Designing a minibinder against RecX

The target was the regulatory protein RecX from Micrococcaceae, possibly a single domain of it. RecX proteins are known as regulators of the bacterial recombinase RecA.

Target sequence: MLLRQLTASDKTAKQLKDKLIEKECPEDIAEEVIERYAEINLVDDERFAKSWTVARARSKGLARGAIKHELRSKGIDDELVAEALEQIDDEAEEQRARELVRVKLRPESMGVDRDRALRRLVGMLGRKGYNGSMAFKVAREEWNDRFGA

Starting binder, 93 residues: SRSPEREARRAALRRELRALALSMQPTDKILDELAPELLKGGGGLEVIERFAKYLNRFFDLEDEYQEVDDEMEELEEEEDEEEEEEEERRRRR

Predicted structure:
Amino acid sequence: MLLRQLTASDKTAKQLKDKLIEKECPEDIAEEVIERYAEINLVDDERFAKSWTVARARSKGLARGAIKHELRSKGIDDELVAEALEQIDDEAEEQRARELVRVKLRPESMGVDRDRALRRLVGMLGRKGYNGSMAFKVAREEWNDRFGA
Amino acid sequence: SRSPEREARRAALRRELRALALSMQPTDKILDELAPELLKGGGGLEVIERFAKYLNRFFDLEDEYQEVDDEMEELEEEEDEEEEEEEERRRRR
């Protein structure tokens, strides 16, 4: 029976430590518990970072920048964050940005100022972690494809 | 203004947030009960596995709570954008 999905890689060492300290576990004991959990593969920050990255890109269309922020807030080491982000395919990431923009381009958008609409689309992509040059490119190209300008 | 469909969706999301928050309480209480057994030299494998099980459940609920909260923020952004687009159309007409 495989329990890996439920136990290993589901939580970070920081989440375990913070919960134990919240439950008034002395810090030295909490560190021992974390070590035991790691030994039997019940916590694994490297596996968490890799699984989280793939899941967030696919479920929310997040780009590297936003996923990096999420991983760091969960206590993942910078080296592991960088390794996890290597999984992101540039072309797939750009395609996800295009899908996000397409959903936002509604028929009602025909009546708005093009420059203002592009700024809103770029802002939306920025909040999802896309860099500014890609966001501008995608927003402009998708607008032109939709409305011919 | 806000559509009835969006108001119904917002209400559903708020109910879900409340349900998730309430579901975390009994899980957290079980963790309260298990933590002292870990302090007694880490407990046996059974205690370690049970703590891991409820720890995972607690944080799964917390992640779901964050997802629903994010969805509420996205809904608000969509409403703001539609209002801005409608105002812009009125000015151009």
């Amino acid at each position: 029976m495989l329990l890996r999905q439920l136990t290993a890689s589901d939580k970070t060492a920081k989440q375990l430590k913070d919960k134990l300290i919240e439950k008034e576990c002395p810090e030295d004991i909490a560190e021992e518990v974390i070590e035991r959990y790691a030994e039997i593969n019940l916590v694994d920050d490297e596996r968490f970072a890799k699984s989280w990255t793939v899941a967030r890109a696919r479920s929310k269309g997040l780009a590297r920048g936003a996923i990096k922020h999420e991983l760091r807030s969960k206590g993942i080491d910078d080296e592991l964050v960088a390794e996890a982000l290597e999984q992101i395919d540039d072309e797939a990431e750009e395609q996800r940005a295009r899908e996000l923009v397409r959903v936002k381009l509604r028929p009602e958008s025909m009546g708005v100022d093009r420059d203002r609409a592009l700024r809103r689309l770029v802002g939306m992509l920025g909040r999802k972690g896309y860099n500014g040059s890609m966001a501008f490119k995608v927003a402009r190209e998708e607008w032109n494809d939709r409305f011919g300008a | 203004s806000r559509s009835p469909e969006r108001e119904a969706r917002r209400a559903a999301l708020r109910r879900e947030l409340r349900a998730l928050a309430l579901s975390m309480q009994p899980t957290d209480k079980i963790l309260d009960e298990l933590a002292p057994e870990l302090l007694k030299g880490g407990g046996g494998l059974e205690v370690i596995e049970r703590f891991a099980k409820y720890l995972n459940r607690f944080f799964d609920l917390e992640d779901e709570y964050q997802e629903v909260d994010d969805e509420m923020e996205e809904l608000e952004e969509e409403e703001d954008e539609e209002e801005e687009e409608e105002e812009e159309r009125r000015r151009r007409r």

The site was long and mostly helical. One part held the target's nonpolar L16, L20, V33, Y37 and L42, bordered by K11, K19 and K23. Beyond the target's W52 ran a basic stretch that included R56, K60, K74, K104, R116, R120 and R127. The binder met the first part with both of its helices, and the acidic end of its second helix followed the basic stretch.

Every structure and every effect on binding described here was computed, and none was measured. Each variant was built from the current lead, initially the starting binder, and compared with it. Swaps always refer to binder residues.

1. F51->L replaced an aromatic residue in the second helix that rested against the target's L16 and L20. The variant was inferior to the starting binder by the score and was dropped. Leucine only grazed the target's V33 and Y37, and neighbouring contacts shifted: binder F59 reached target L16, while binder L31 moved from target K19 to K23. Leucine is also hydrophobic, but it probably lacked the reach and broad face needed to cover the two target leucines.

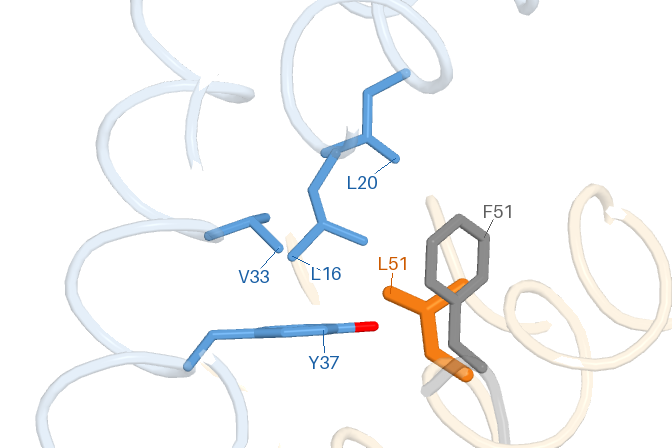
F51->L beside target L16, L20, V33 and Y37, with the old side chain in gray, the new one in orange and target residues in blue. Throughout, dashed lines are the polar contacts of just the one model drawn; the discussion ignores those that don't recur across predictions.

2. E67->D shortened a second-helix acid that formed salt bridges with the target's R56 and K60. The swap was predicted to stabilize the complex, and this variant became the current lead. Aspartate kept the bridge to R56 and lay against K60 without bridging it, while binder D28 and G42 lost backbone hydrogen bonds to the target. These contacts do not explain the gain, though a shorter, less flexible acid may pair with R56 at a lower cost in lost motion.

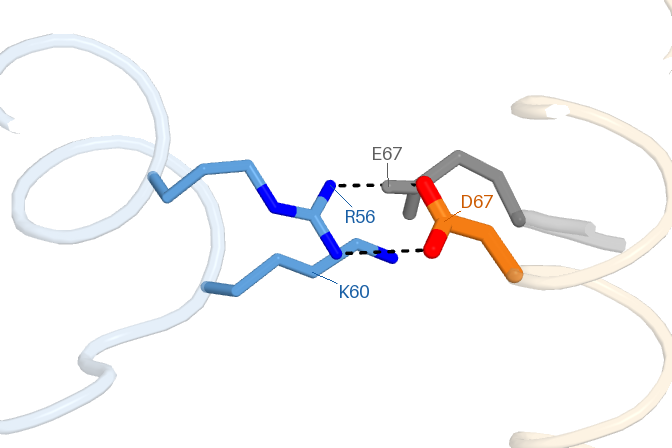
E67->D with target R56 and K60.

3. A52->W/N56->Y/F59->N changed three positions along one face of the second helix. Binder A52 had touched target Y37, N56 had touched K11, and F59 had lain across K11, Q15 and K19. The variant was far less likely to bind, by the model, and was discarded. It could not be placed reliably on the target, so no new contacts could be read. Two bulky rings may have crowded the interface, or the missing phenylalanine may have left a gap, but the three effects could not be separated.

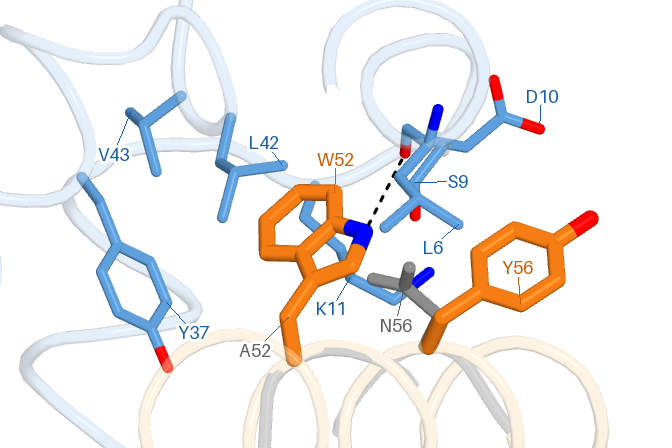
A52->W and N56->Y near target L6, S9, D10, K11, Y37, L42 and V43.

4. A52->V/F58->L/E82->D also involved the second helix, where binder A52 met target Y37, F58 leaned on K19, and E82 just brushed R106. The combination scored below the current lead and was not kept. Valine made only faint contact with target T7 and Y37, leucine did the same with K19, and binder I48 lost its backbone hydrogen bond to Y37. The new aspartate did form a salt bridge with target R120. Looser packing plausibly outweighed that charge pair, although no single swap could be blamed from this variant.

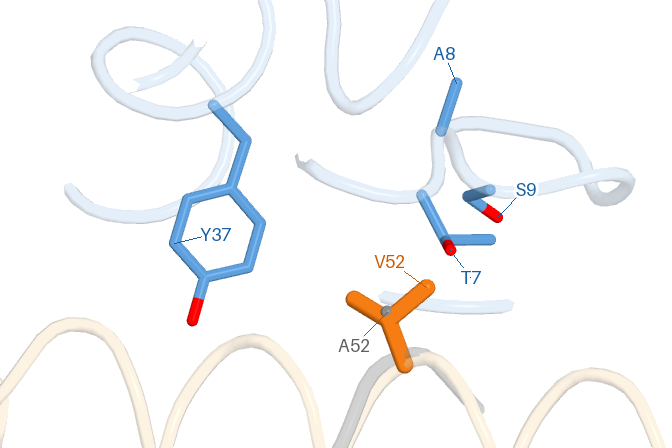
A52->V among target T7, A8, S9 and Y37.

5. F58->Q put a neutral amide in place of the ring that lay against target K19. This was predicted to destabilize the complex severely, and the lead kept its phenylalanine. No dependable binding geometry emerged. Lysine has a long hydrocarbon stem that can lie along an aromatic ring, and its charged tip can also be attracted to the ring's face. Glutamine presumably offered a poor substitute for either interaction.

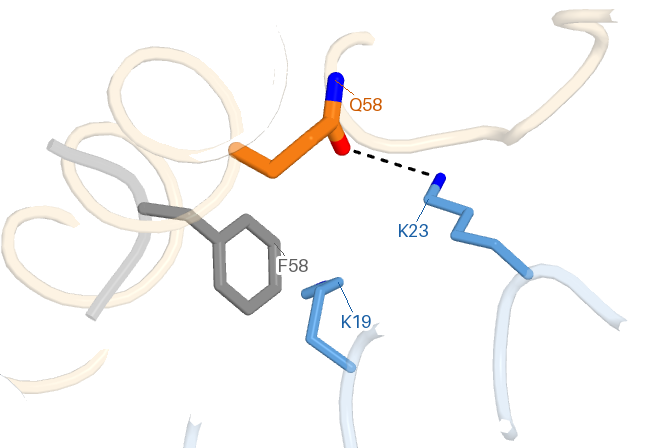
F58->Q with target K19 and K23.

6. F58->K exchanged the same ring, the partner of target K19, for a long, positively charged side chain. The variant was far inferior by the score and was set aside. Its position on the target was again uncertain. Repulsion between the two lysines may have contributed, but neutral glutamine had also fared badly, so loss of the ring was the simpler explanation for both.

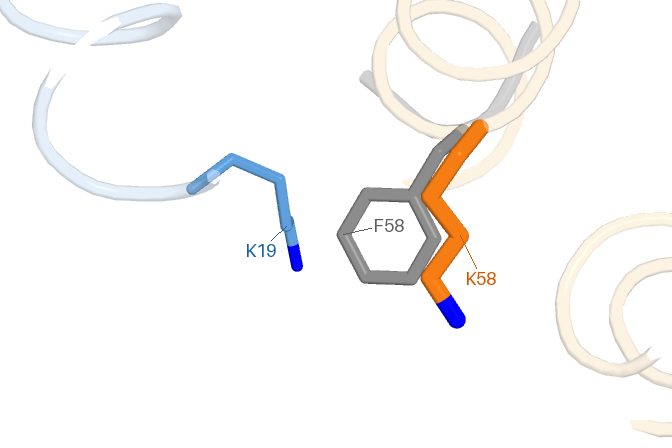
F58->K next to target K19.

7. E88->D shortened an acid near the end of the second helix that lay against target R116 and formed a salt bridge with it, while also sitting close to the like charge of target D113. The variant scored about level with the current lead, which stayed in place. Aspartate preserved the bridge but lost both the packing and the close approach to D113. Either acid seemed able to serve this flexible arginine.

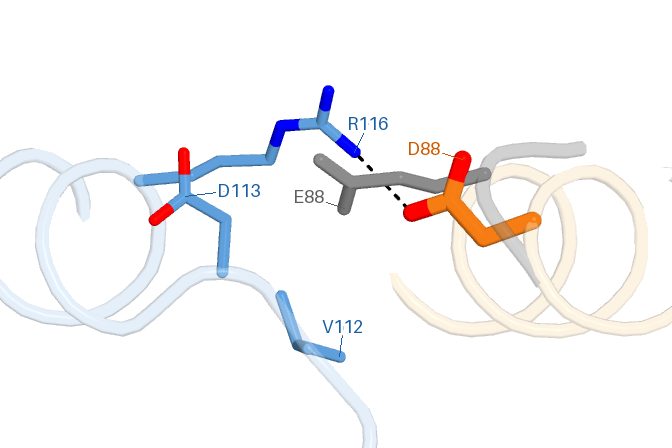
E88->D with target V112, D113 and R116.

8. E78->M removed the charge from a second-helix residue that had a salt bridge with target K104. The result was less likely to bind, by the model, and was rejected. Methionine found no lasting partner on the target. The likely cost was a charge pair given up with no nonpolar contact gained in return.

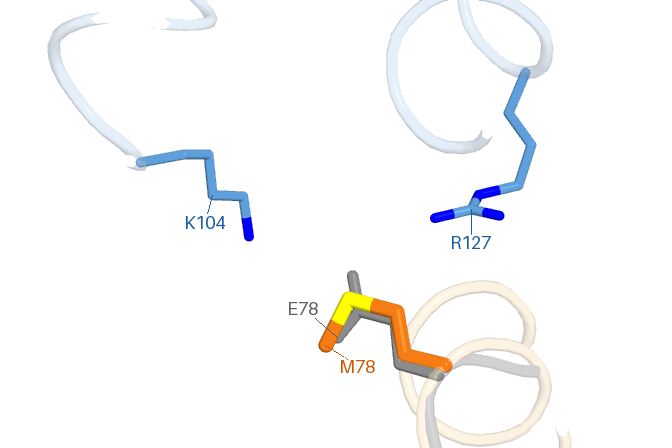
E78->M with target K104 and R127, the old binder overlaid on the new pose.

9. E84->V placed a small, branched hydrophobe where glutamate had bridged to target R120, further along the same helix. Predicted stability was essentially unchanged, and the swap was not adopted. Valine made only a glancing contact with target R116. Unlike the bridge from binder E78, this one appeared dispensable, perhaps because other binder acids lay near the same arginines. A salt bridge in a model does not by itself show that a residue matters.

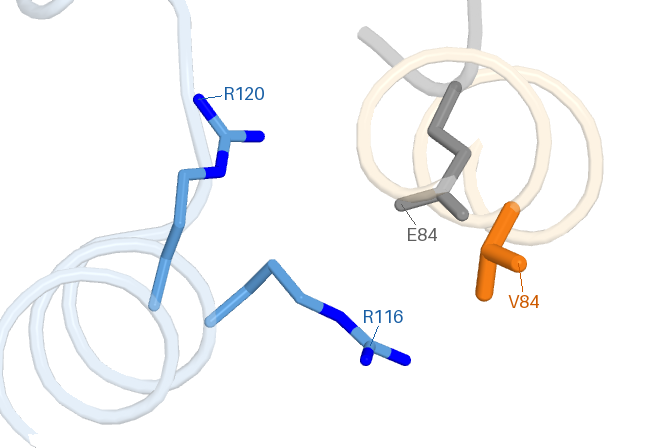
E84->V near target R116 and R120.

10. F51->A cut the side chain that covered target L16 and L20 down to a methyl group. The variant scored far below the current lead and was abandoned. The model gave no trustworthy arrangement of the two chains. Together with the milder loss for leucine, this suggested that position 51 needed a large nonpolar surface, with a penalty that grew as the side chain shrank.

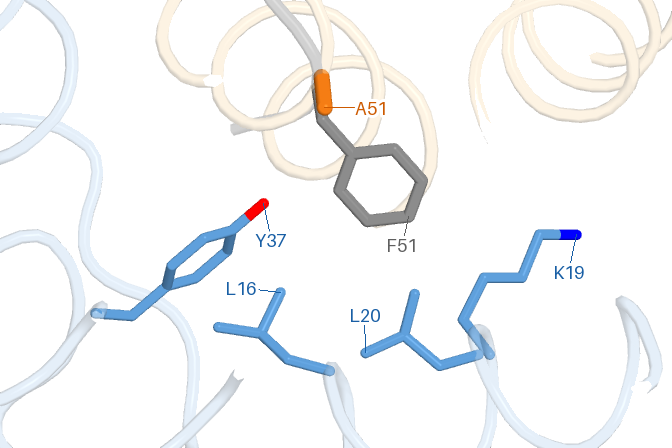
F51->A facing target L16, K19, L20 and Y37.

11. R89->Q neutralized an arginine near the binder's C-terminus that donated a hydrogen bond to the backbone of target E108. The variant was about as likely to bind, by the model, and the lead was retained. Glutamine only skimmed target R116. Elsewhere, binder E85 gained a salt bridge with R116 and binder E74 lost one with target K128, among other small shifts. This end of the helix seemed able to trade contacts at little cost.

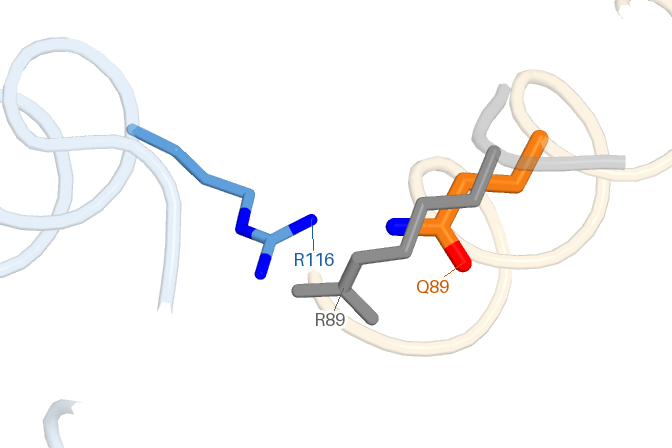
R89->Q and target R116, with the old binder superimposed on the new pose.

12. L38->A trimmed a first-helix leucine that made only light contact with target L20, V33 and Y37. The swap was predicted to destabilize the complex greatly and was not carried forward. Alanine kept just a faint touch on Y37. Around it, binder L31, A35 and F51 lost their packing against target K19, K23 and L16, respectively, although binder L39 reached L20 and F51 reached Y37. The leucine's direct contacts were too slight to explain such a loss. It may instead have braced the two helices and held its neighbours in position.

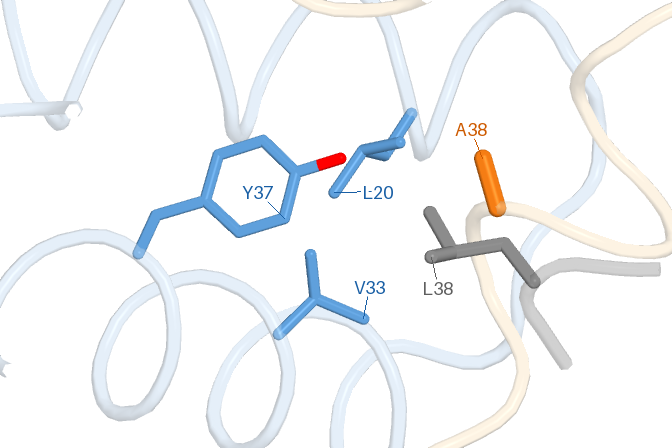
L38->A opposite target L20, V33 and Y37.

13. L55->K/F58->W/D63->L altered three second-helix residues. Binder L55 had nestled against target L16 and K19, F58 had lain on K19, and D63 had touched W52 and formed a salt bridge with K74. The variant was comparable to the current lead by the score and did not replace it. It sat on the target in a different pose, however. The new lysine hydrogen-bonded to the backbone of target L6 and A8 and lay along A8, S9 and D10. Tryptophan met target D10 and K11, with a hydrogen bond to the D10 backbone, and leucine contacted target W52, A55 and R56. The tie therefore did not show that the original pose would tolerate any of these swaps.

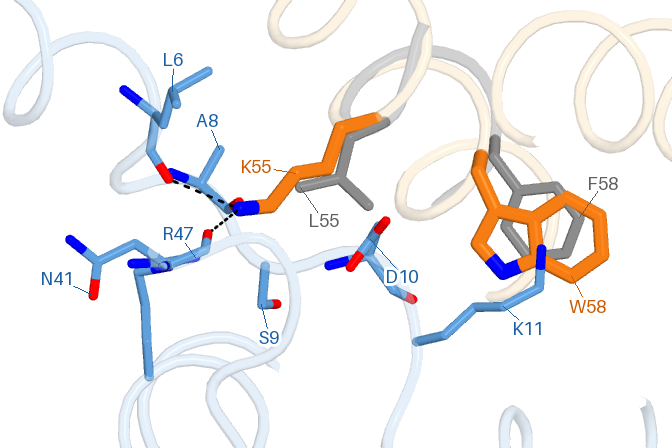
L55->K and F58->W with target L6, A8, S9, D10, K11, N41 and R47, the old binder laid onto the new pose.

14. E82->S put a small polar residue at a second-helix position that had only a marginal contact with target R106. The variant scored much the same as the current lead and was left aside. Serine had no persistent contact with the target, which suggested that this position contributed little.

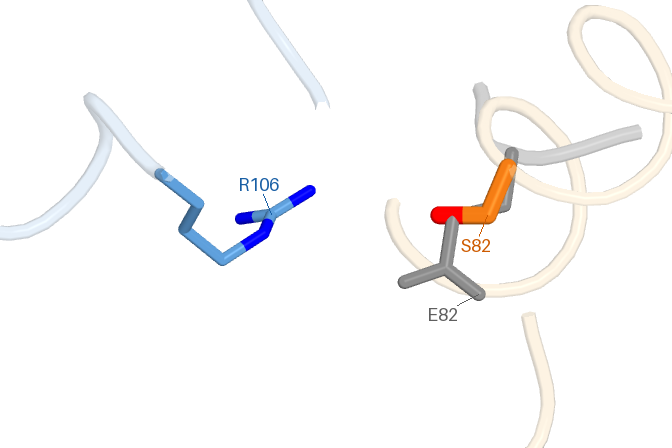
E82->S near target R106.

15. D32->S removed a first-helix charge that sat against target K23 and formed a salt bridge with it. The variant was superior by the score and became the current lead, carrying D67 with it. Serine stayed against K23 and formed a hydrogen bond in place of the bridge, while binder E49 gained a contact with target L3. Since binder D28 already paired with K23, a second acid may have been redundant, and a hydroxyl is less costly to strip of water than a carboxylate.

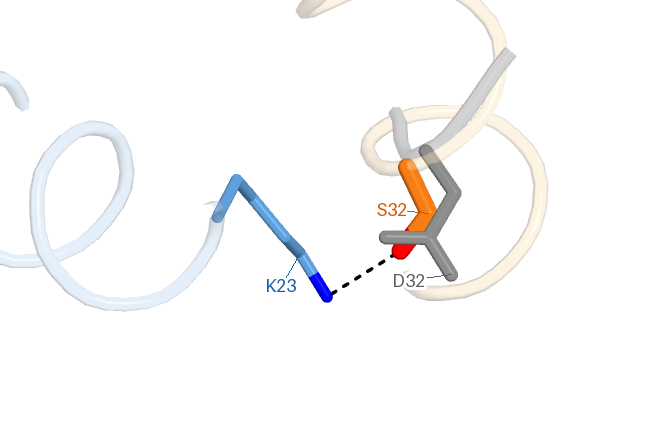
D32->S beside target K23.

16. R2->H/A52->L/E84->D combined a swap in the N-terminal loop with two in the second helix. In the current lead, neither R2 nor E84 held a steady contact with the target, while A52 touched target Y37 and L42. The variant was more likely to bind, by the model, and all three swaps passed into the new lead. Histidine and aspartate likewise had no stable partners. Leucine contacted the same Y37 and L42, and binder I48 lost its contact with target R36 and its backbone hydrogen bond to Y37. Fuller coverage of that nonpolar patch by leucine was a plausible reason, but no variant isolated it.

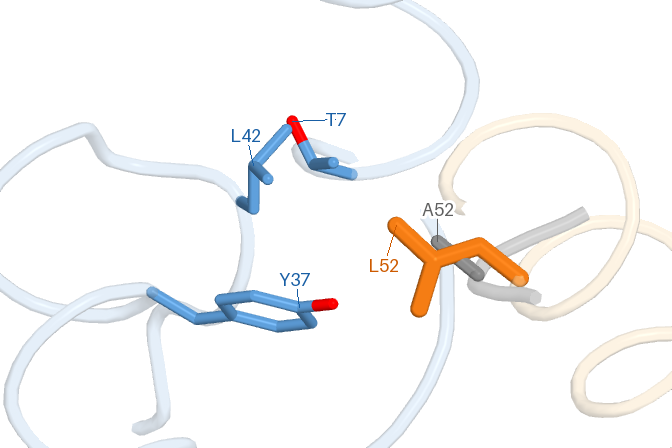
A52->L with target T7, Y37 and L42.

17. F58->L, this time alone, replaced the ring against target K19 with an aliphatic side chain. The variant scored far below the current lead and was not kept. Leucine scarcely reached K19, as in variant 4, where the overall loss had been smaller on a different background. Taken with the glutamine and lysine results, this implied that hydrophobicity alone was insufficient and that K19 favored a broad aromatic face.

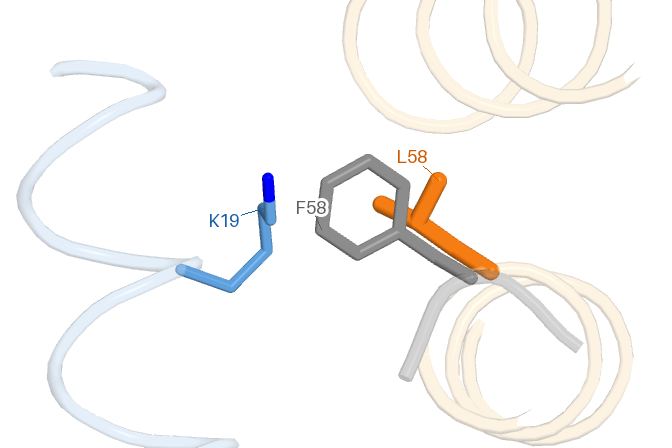
F58->L against target K19.

The best design overall was variant 16, which carried R2->H/D32->S/A52->L/E67->D/E84->D. It scored far above the starting binder, and its interface was predicted with confidence.

Final sequence: SHSPEREARRAALRRELRALALSMQPTDKILSELAPELLKGGGGLEVIERFLKYLNRFFDLEDEYQDVDDEMEELEEEEDEEEDEEEERRRRR

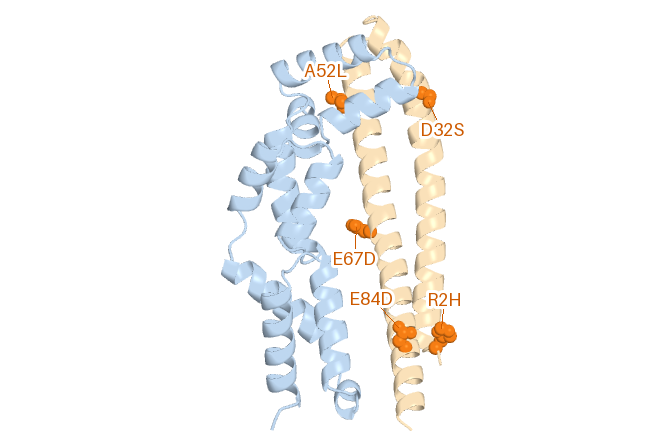
The final complex, with the target in pale blue, the binder in pale orange and the side chains that differ from the start as orange spheres.

The predictions favored a binder anchored by large nonpolar side chains around the target's L16, K19, L20 and Y37. The clearest preferences were for phenylalanine at binder position 51, over L16 and L20, for an aromatic ring at 58, against K19, and for leucine at 38, probably as a support for both helices. Binder L55 and F59 completed this surface, and leucine at 52 fitted against target Y37 and L42, though none of these three was tested alone.

Around that core, the predictions favored serine at binder position 32 for target K23, aspartate at 67 for target R56, and an acid at 78 for target K104. Binder positions 82, 84, 88 and 89 tolerated the swaps tried. The changes to avoid, by the model, were shrinking the side chains at 38 or 51, giving up the ring at 58, replacing the acid at 78 with a hydrophobe, and combining bulky rings at 52 and 56 with the loss of F59.